The starting design is a 63-residue minibinder modelled against a cupin domain-containing protein, where it rests mostly on loops near the target's C-terminus.

Target sequence: MQRRVIHARGEGWEGVEPEGYRPGAAVGIARHTIVGGWKPEPGSPGPQLELRFFELDPGAASRLERHEHEHYVIVGRGVGHAVVGERVEEVAAGDVIYVAPLELHQFINRGEERFGFYCIVTAARDGAQIPEKEEIERLLASPVAPFIRPDAVPPPLRRGT

Starting binder: MKTIIRLFNEAYKKLEKSGTGTTIIAINSSSKDMSVEVWDSDGDLIETFDAKTVRERLEEILQ

A model of the two together, with the target as the first chain:
Amino acid sequence: MQRRVIHARGEGWEGVEPEGYRPGAAVGIARHTIVGGWKPEPGSPGPQLELRFFELDPGAASRLERHEHEHYVIVGRGVGHAVVGERVEEVAAGDVIYVAPLELHQFINRGEERFGFYCIVTAARDGAQIPEKEEIERLLASPVAPFIRPDAVPPPLRRGT
Amino acid sequence: MKTIIRLFNEAYKKLEKSGTGTTIIAINSSSKDMSVEVWDSDGDLIETFDAKTVRERLEEILQ
């Protein structure tokens, strides 16, 4: 039977293995899938949403992307920058970021500490799309230009250490 | 003729739907010299489509 309380333990959650780079690879982004990705129990369809926590190492950035599904994001640790469309703001623990359908977005850690945020998405969802050249050109003509990293590429996430 | 970015986004979506765990990553997607890495379900890099071949190789995924 799936738990309803997932206890925080240290920098993670009890029974939740982080997904990230292979041991010894360049550091970047870790994902903790706190709620979701579970096999359905008999008589239950499982969660309709996924709750994840992402942690960006110093200097890391998420991929600049868009998709049909939206994000509800709550900053949990540290300080970073959130780019959503042509807006950029520095964000810190407790701040909330909404990413609407098809808005280009990127989270960036320009600091010296880890930057972590919760992210809620629909469990059934489309895949990400990277921006066309014209979309990047538009961003480079806007206030987000000094912050975006159009070529940032986190490695594929893998479970475990 | 679709842009290389559109081909990439379509190929990414097709691979995601396939359920095999294979995925692709665009490298230098903002430049003319974009290449694509292919990663397997174990997180191992298995192939790279260099800038000269990337369009053809993405089109093959979409067949």

The binder's first helix lies along target residues G127 to E132, with the binder's I5, F8 and N9 gathered around the target's I130. The binder's strands cover target V153 and P156, and the loop between those strands reaches target D151.

All structures and outcomes here come from computational prediction, with nothing measured at the bench. Each variant carries one binder mutation and is compared with the baseline, the best design up to that point.

N9S shortens a helix asparagine that rests against target Q129 and hydrogen bonds to the backbone of target I130. Under this mutation, predicted affinity drops sharply. The variant has no reliable placement on the target, possibly because serine is too short to reach that backbone.

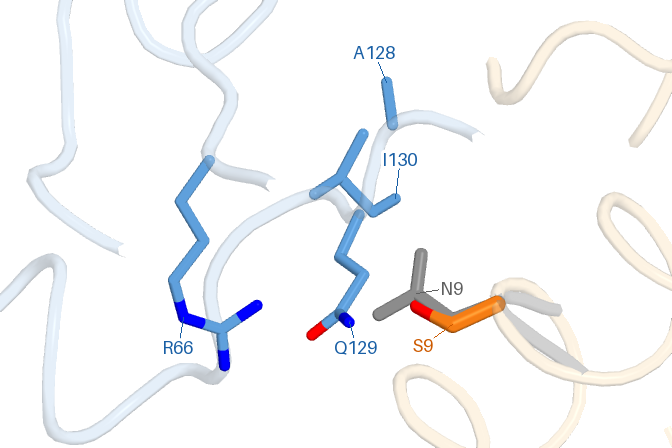
N9S overlaid on the baseline pose near target Q129 and I130, with the old side chain gray, the new one orange and target residues blue. In every panel, a dashed line is a polar contact in that particular model; only those that persist from model to model count as bonds in the text.

S29P changes a loop serine whose backbone hydrogen bonds to target D151. The result is likely a better binder, and it becomes the baseline. The proline sits against target I130 and D151 and makes a backbone hydrogen bond to target K133, while binder G43 loses its bond to target R158. The ring may stiffen the loop while adding a snug nonpolar contact.

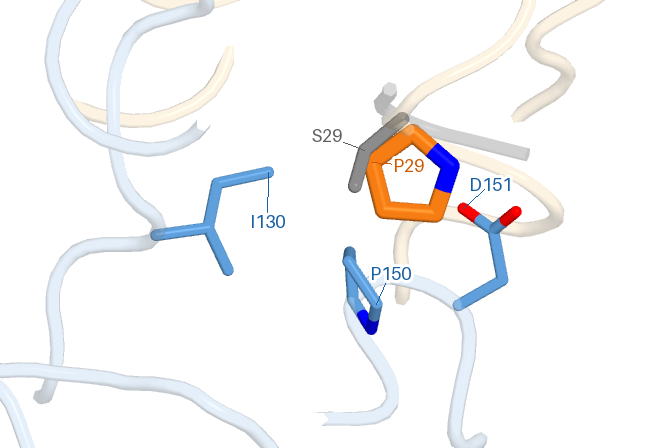
S29P with target I130, P150 and D151.

Next door, S30K replaces a serine that hydrogen bonds to target D151 through both backbone and side chain. Owing to this mutation, the predicted complex weakens greatly, and no dependable pose emerges. Lysine might seem a natural partner for an aspartate, but target K133 is also close and may repel it.

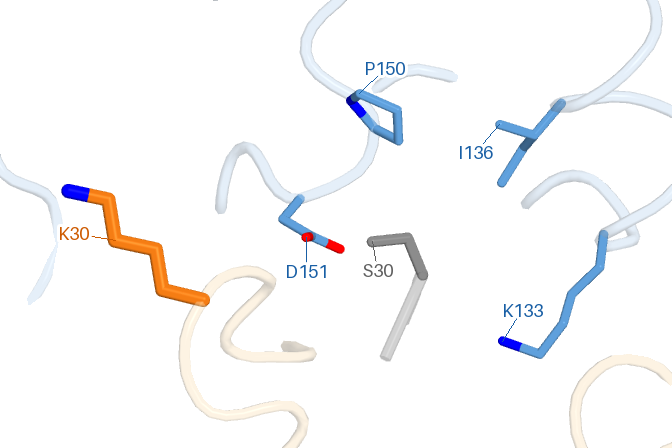
S30K overlaid on the baseline pose near target K133, I136, P150 and D151.

I5Y puts an aromatic ring in place of the helix isoleucine that touches target I130 and E132. Built into the baseline, it is predicted to loosen binding considerably. The tyrosine contacts target E132 and K133 but not I130. Binder P29 also comes off I130, though binder S30 picks up target P150. The ring appears to fit poorly enough to shift the surrounding interface.

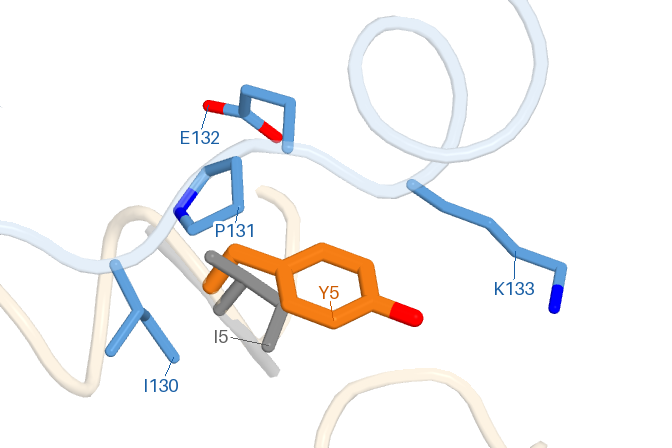
I5Y beside target residues I130 to K133.

S31E adds a negative charge at a loop position that only grazes target K133. Under this mutation, computed affinity falls steeply. A salt bridge to the lysine looks plausible on paper, but the binder has no convincing placement, and the serine's faint contact does not explain why.

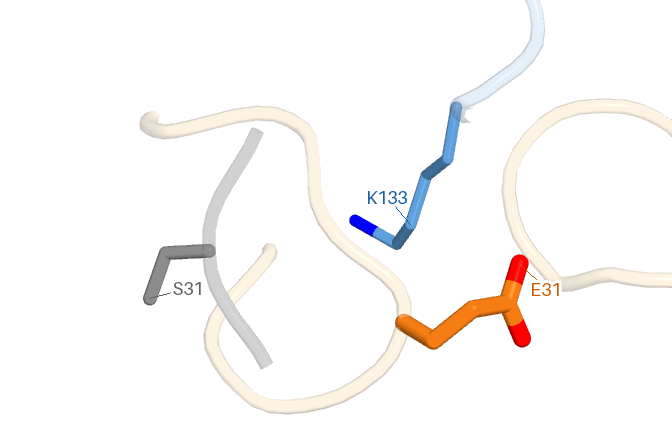
S31E overlaid on the baseline pose beside target K133.

I25R swaps a first-strand isoleucine, which lies against target P156, for a long charged side chain. This binder is likely on par with the baseline, so I25 stays. The arginine contacts target V153 and hydrogen bonds to the backbone of target P154, which may roughly repay the lost packing.

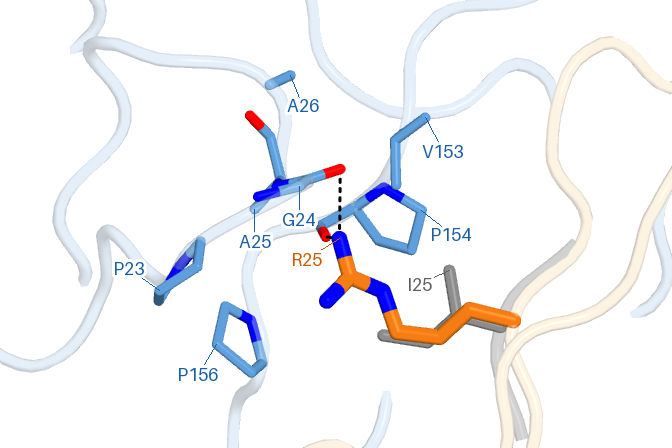
I25R with target P23, V153, P154 and P156.

P29L removes the loop proline that contacts target I130, D151 and K133. With leucine there, the modelled complex becomes much weaker and lacks a trustworthy pose. Since leucine is also nonpolar, proline's advantage probably lies in its compact shape or its restraint on the backbone.

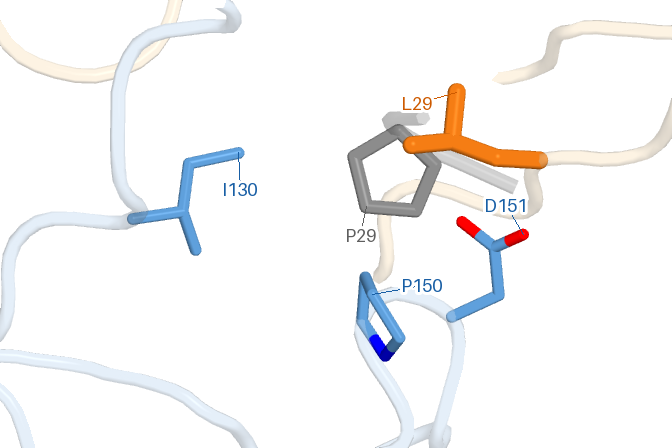
P29L overlaid on the baseline pose near target I130, P150 and D151.

Near the binder's N-terminus, T3R replaces a threonine that nestles against target E132 and hydrogen bonds to it. Engineered into the baseline, the mutation is expected to loosen binding severely. No clear pose results, despite the complementary charge. The site may need the close fit of a short side chain.

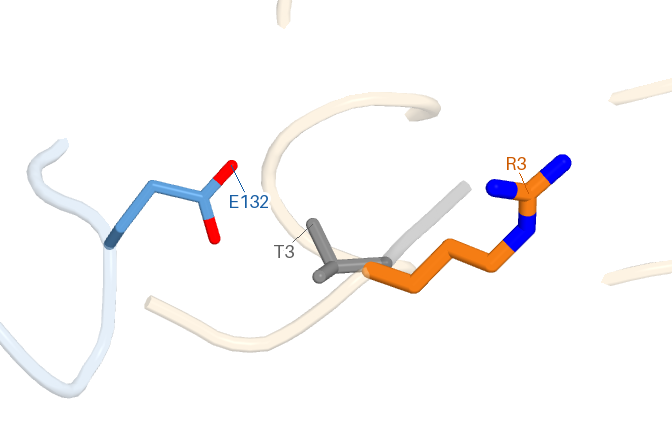
T3R overlaid on the baseline pose beside target E132.

I5K brings a positive charge to the helix position packed against target I130 and E132. Under I5K, predicted affinity goes far down, and the binder's placement becomes uncertain. Any attraction to the glutamate seems too little to replace isoleucine's branched, nonpolar surface.

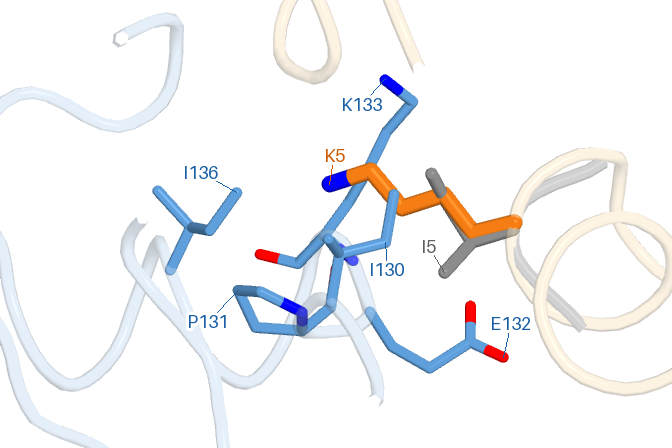
I5K overlaid on the baseline pose near target I130, E132 and K133.

On the second strand, E37Y replaces a glutamate that forms a salt bridge with target R22. This variant is likely a much poorer binder than the baseline. It has no reliable pose to inspect. Losing the charge pair is one possible cause, and the ring's bulk is another.

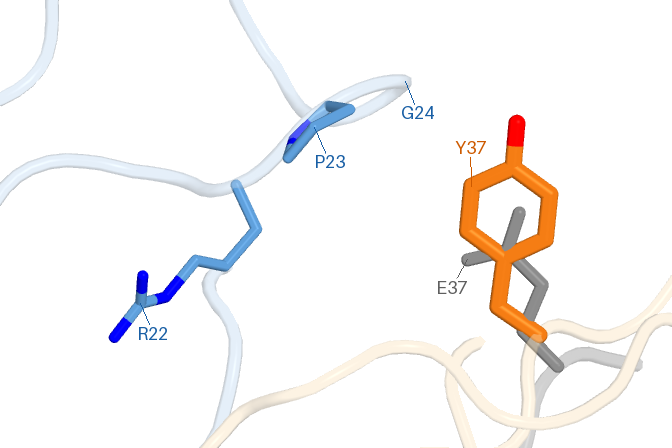
E37Y with target R22, P23 and G24.

N9D keeps the shape of the asparagine that meets target Q129 and the I130 backbone, but turns its amide into a carboxylate. Owing to that change, the complex is predicted to weaken drastically, with no settled arrangement. Aspartate's side chain cannot donate a hydrogen bond, which would matter if the partner is the backbone carbonyl of target I130.

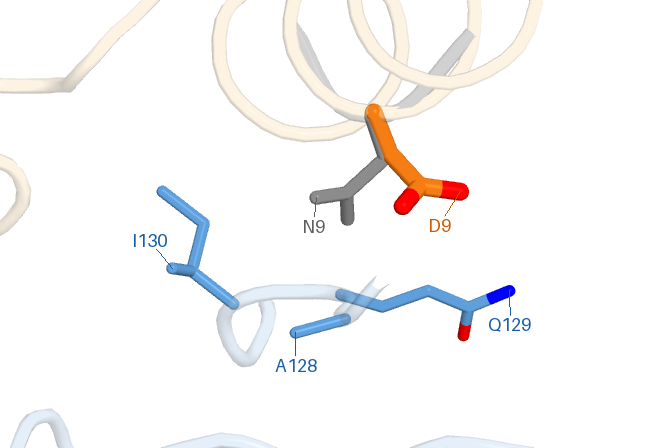
N9D overlaid on the baseline pose near target A128, Q129 and I130.

N9W places a large indole at the same spot, facing target Q129 and I130. Introduced into the baseline, it greatly loosens modelled binding. Again there is no credible pose. Smaller, similar-sized and larger replacements all fare badly, suggesting that both the reach and the amide of asparagine matter.

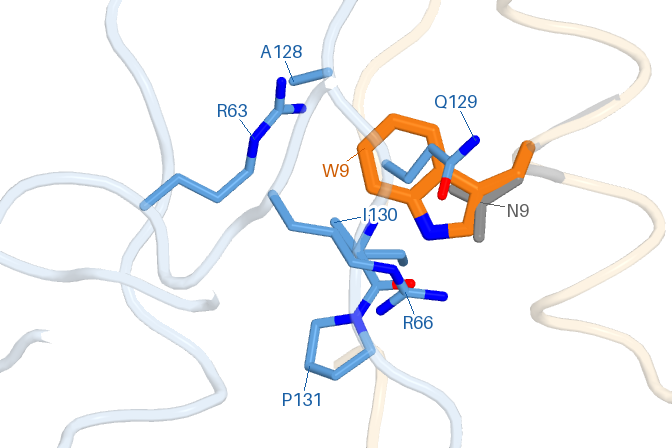
N9W overlaid on the baseline pose near target R63, R66, Q129 and I130.

D42E lengthens an acidic loop residue that has no consistent contact with the target. Under this mutation, predicted affinity holds steady, and D42 is kept. The glutamate finds no lasting partner either, as might be expected outside the main interface.

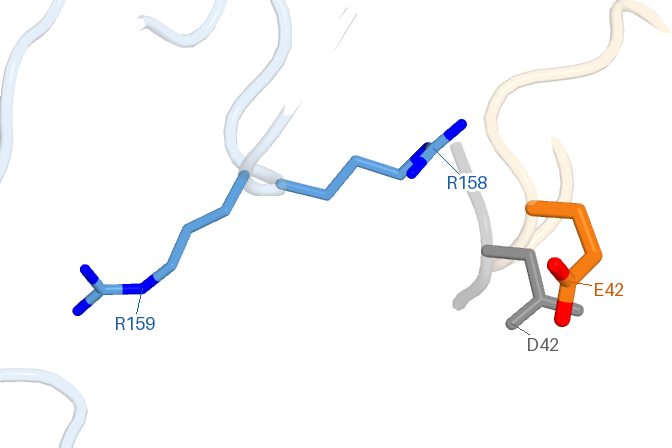
D42E with target R158 and R159.

F8Y adds a hydroxyl to the helix phenylalanine that leans on target I130. This is likely a better binder, and it takes over as the baseline, with S29P still in place. The ring keeps its contact and the tyrosine now hydrogen bonds to target R63. The gain plausibly comes from adding a polar bond without giving up packing.

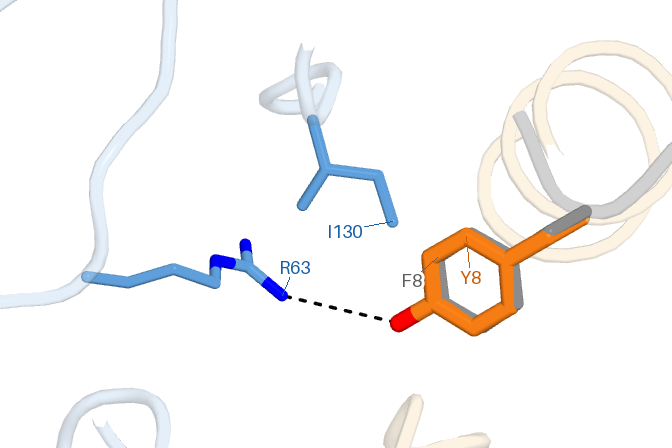
F8Y with target R63 and I130.

N28T alters a loop asparagine that just brushes target D151. With this mutation, the computed complex is about as strong as before, so N28 remains. The threonine settles against D151, and the salt bridge from binder E37 to target R22, which comes and goes between models, reappears. These added contacts bring no clear benefit.

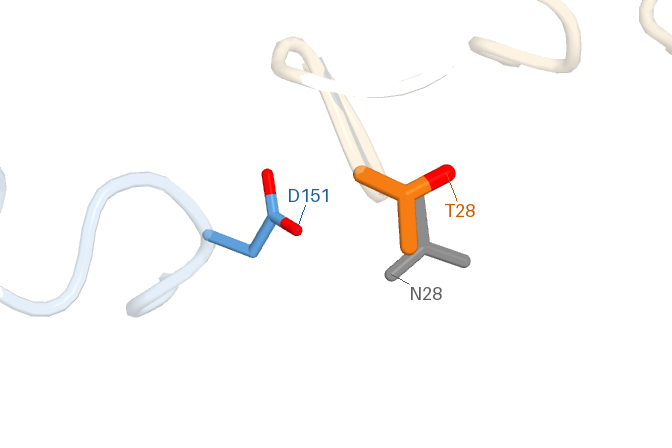
N28T beside target D151.

T3N offers another small polar side chain in place of the threonine that packs and hydrogen bonds with target E132. Engineered into the baseline, it loosens predicted binding. The asparagine only skims target E132 and E134. Salt bridges form from binder R6 to target E132 and from binder E37 to target R22, but apparently do not make up for threonine's close fit.

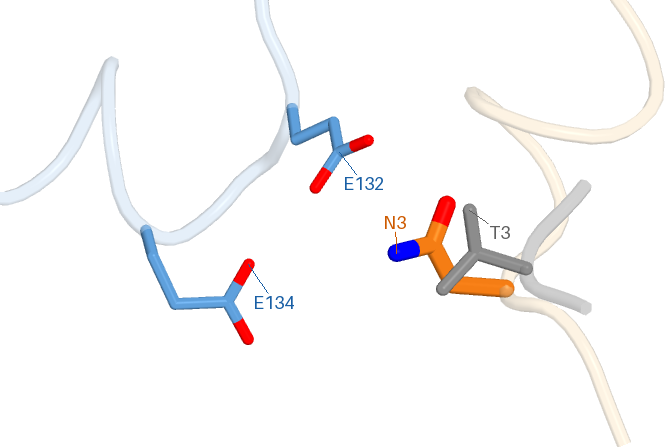
T3N with target E132 and E134.

I5Q substitutes a neutral, polar side chain for the isoleucine against target I130 and E132. Under I5Q, expected affinity declines sharply. Glutamine still touches both and adds target K133. Binder R6, A26 and S30 gain contacts with target E132, I130 and P150 respectively, while binder T3 loses its packing against E132. The contacts alone do not explain so large a drop, but a polar amide may be a poor match for the nonpolar I130 side chain.

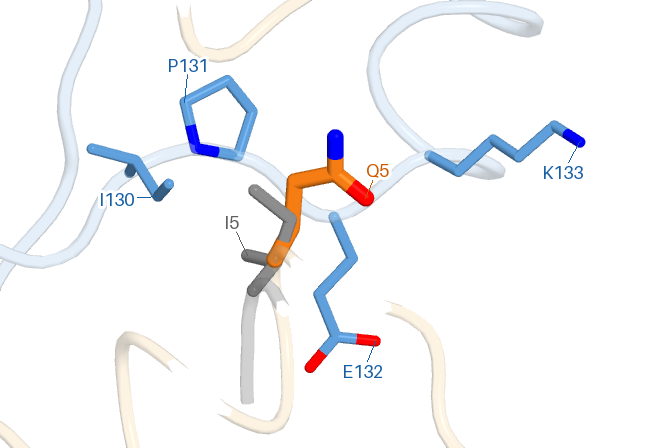
I5Q beside target residues I130 to K133.

S30Y puts a large aromatic residue where the loop serine hydrogen bonds to target D151. The variant is likely a better binder and becomes the baseline. The tyrosine gives up the D151 bonds, hydrogen bonds to the backbone of target P131, and lies among target P131, K133, I136 and P150. Binder I27 regains target V153 and binder E37 pairs with target R22, while binder P29 leaves D151. Filling this largely nonpolar niche seems worth more than the serine's polar contacts.

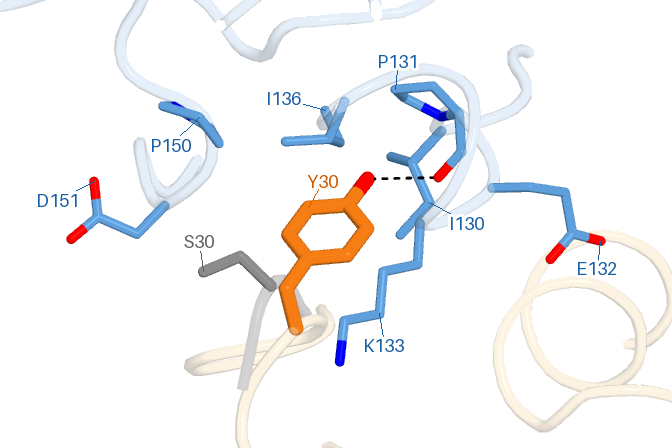
S30Y with target P131, K133, I136, P150 and D151.

The best design overall combines F8Y, S29P and S30Y. Its modelled interface is confident, and it is predicted to bind far better than the start.

Final binder: MKTIIRLYNEAYKKLEKSGTGTTIIAINPYSKDMSVEVWDSDGDLIETFDAKTVRERLEEILQ

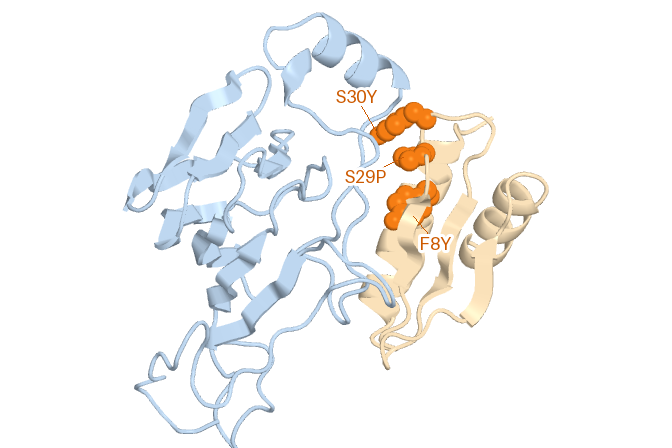
The whole final complex, with the target pale blue, the binder pale orange and the side chains that differ from the start as orange spheres.

For this target, the predictions favor a binder that surrounds target I130 with nonpolar surface and hydrogen bonds to the nearby backbone. On the binder's helix, that means isoleucine at 5, asparagine at 9, and a tyrosine at 8 that also reaches target R63. Just before the helix, threonine at 3 suits target E132. In the binder's loop, they favor a compact proline at 29 and a tyrosine at 30 to fill the space between target P131, I136 and P150. On the strands, glutamate at 37 pairs with target R22, while binder I25, I27 and W39 cover the target's proline-rich surface, although 27 and 39 go untested.

Binder positions 25, 28 and 42 each tolerate the one substitution tried. The predictions argue against replacing binder T3, I5, N9 or E37, and against leucine at 29, lysine at 30 or glutamate at 31. In particular, an opposite charge nearby on the target is too little reason to add a charged residue: T3R, I5K, S30K and S31E all have one, and all are predicted to bind far worse.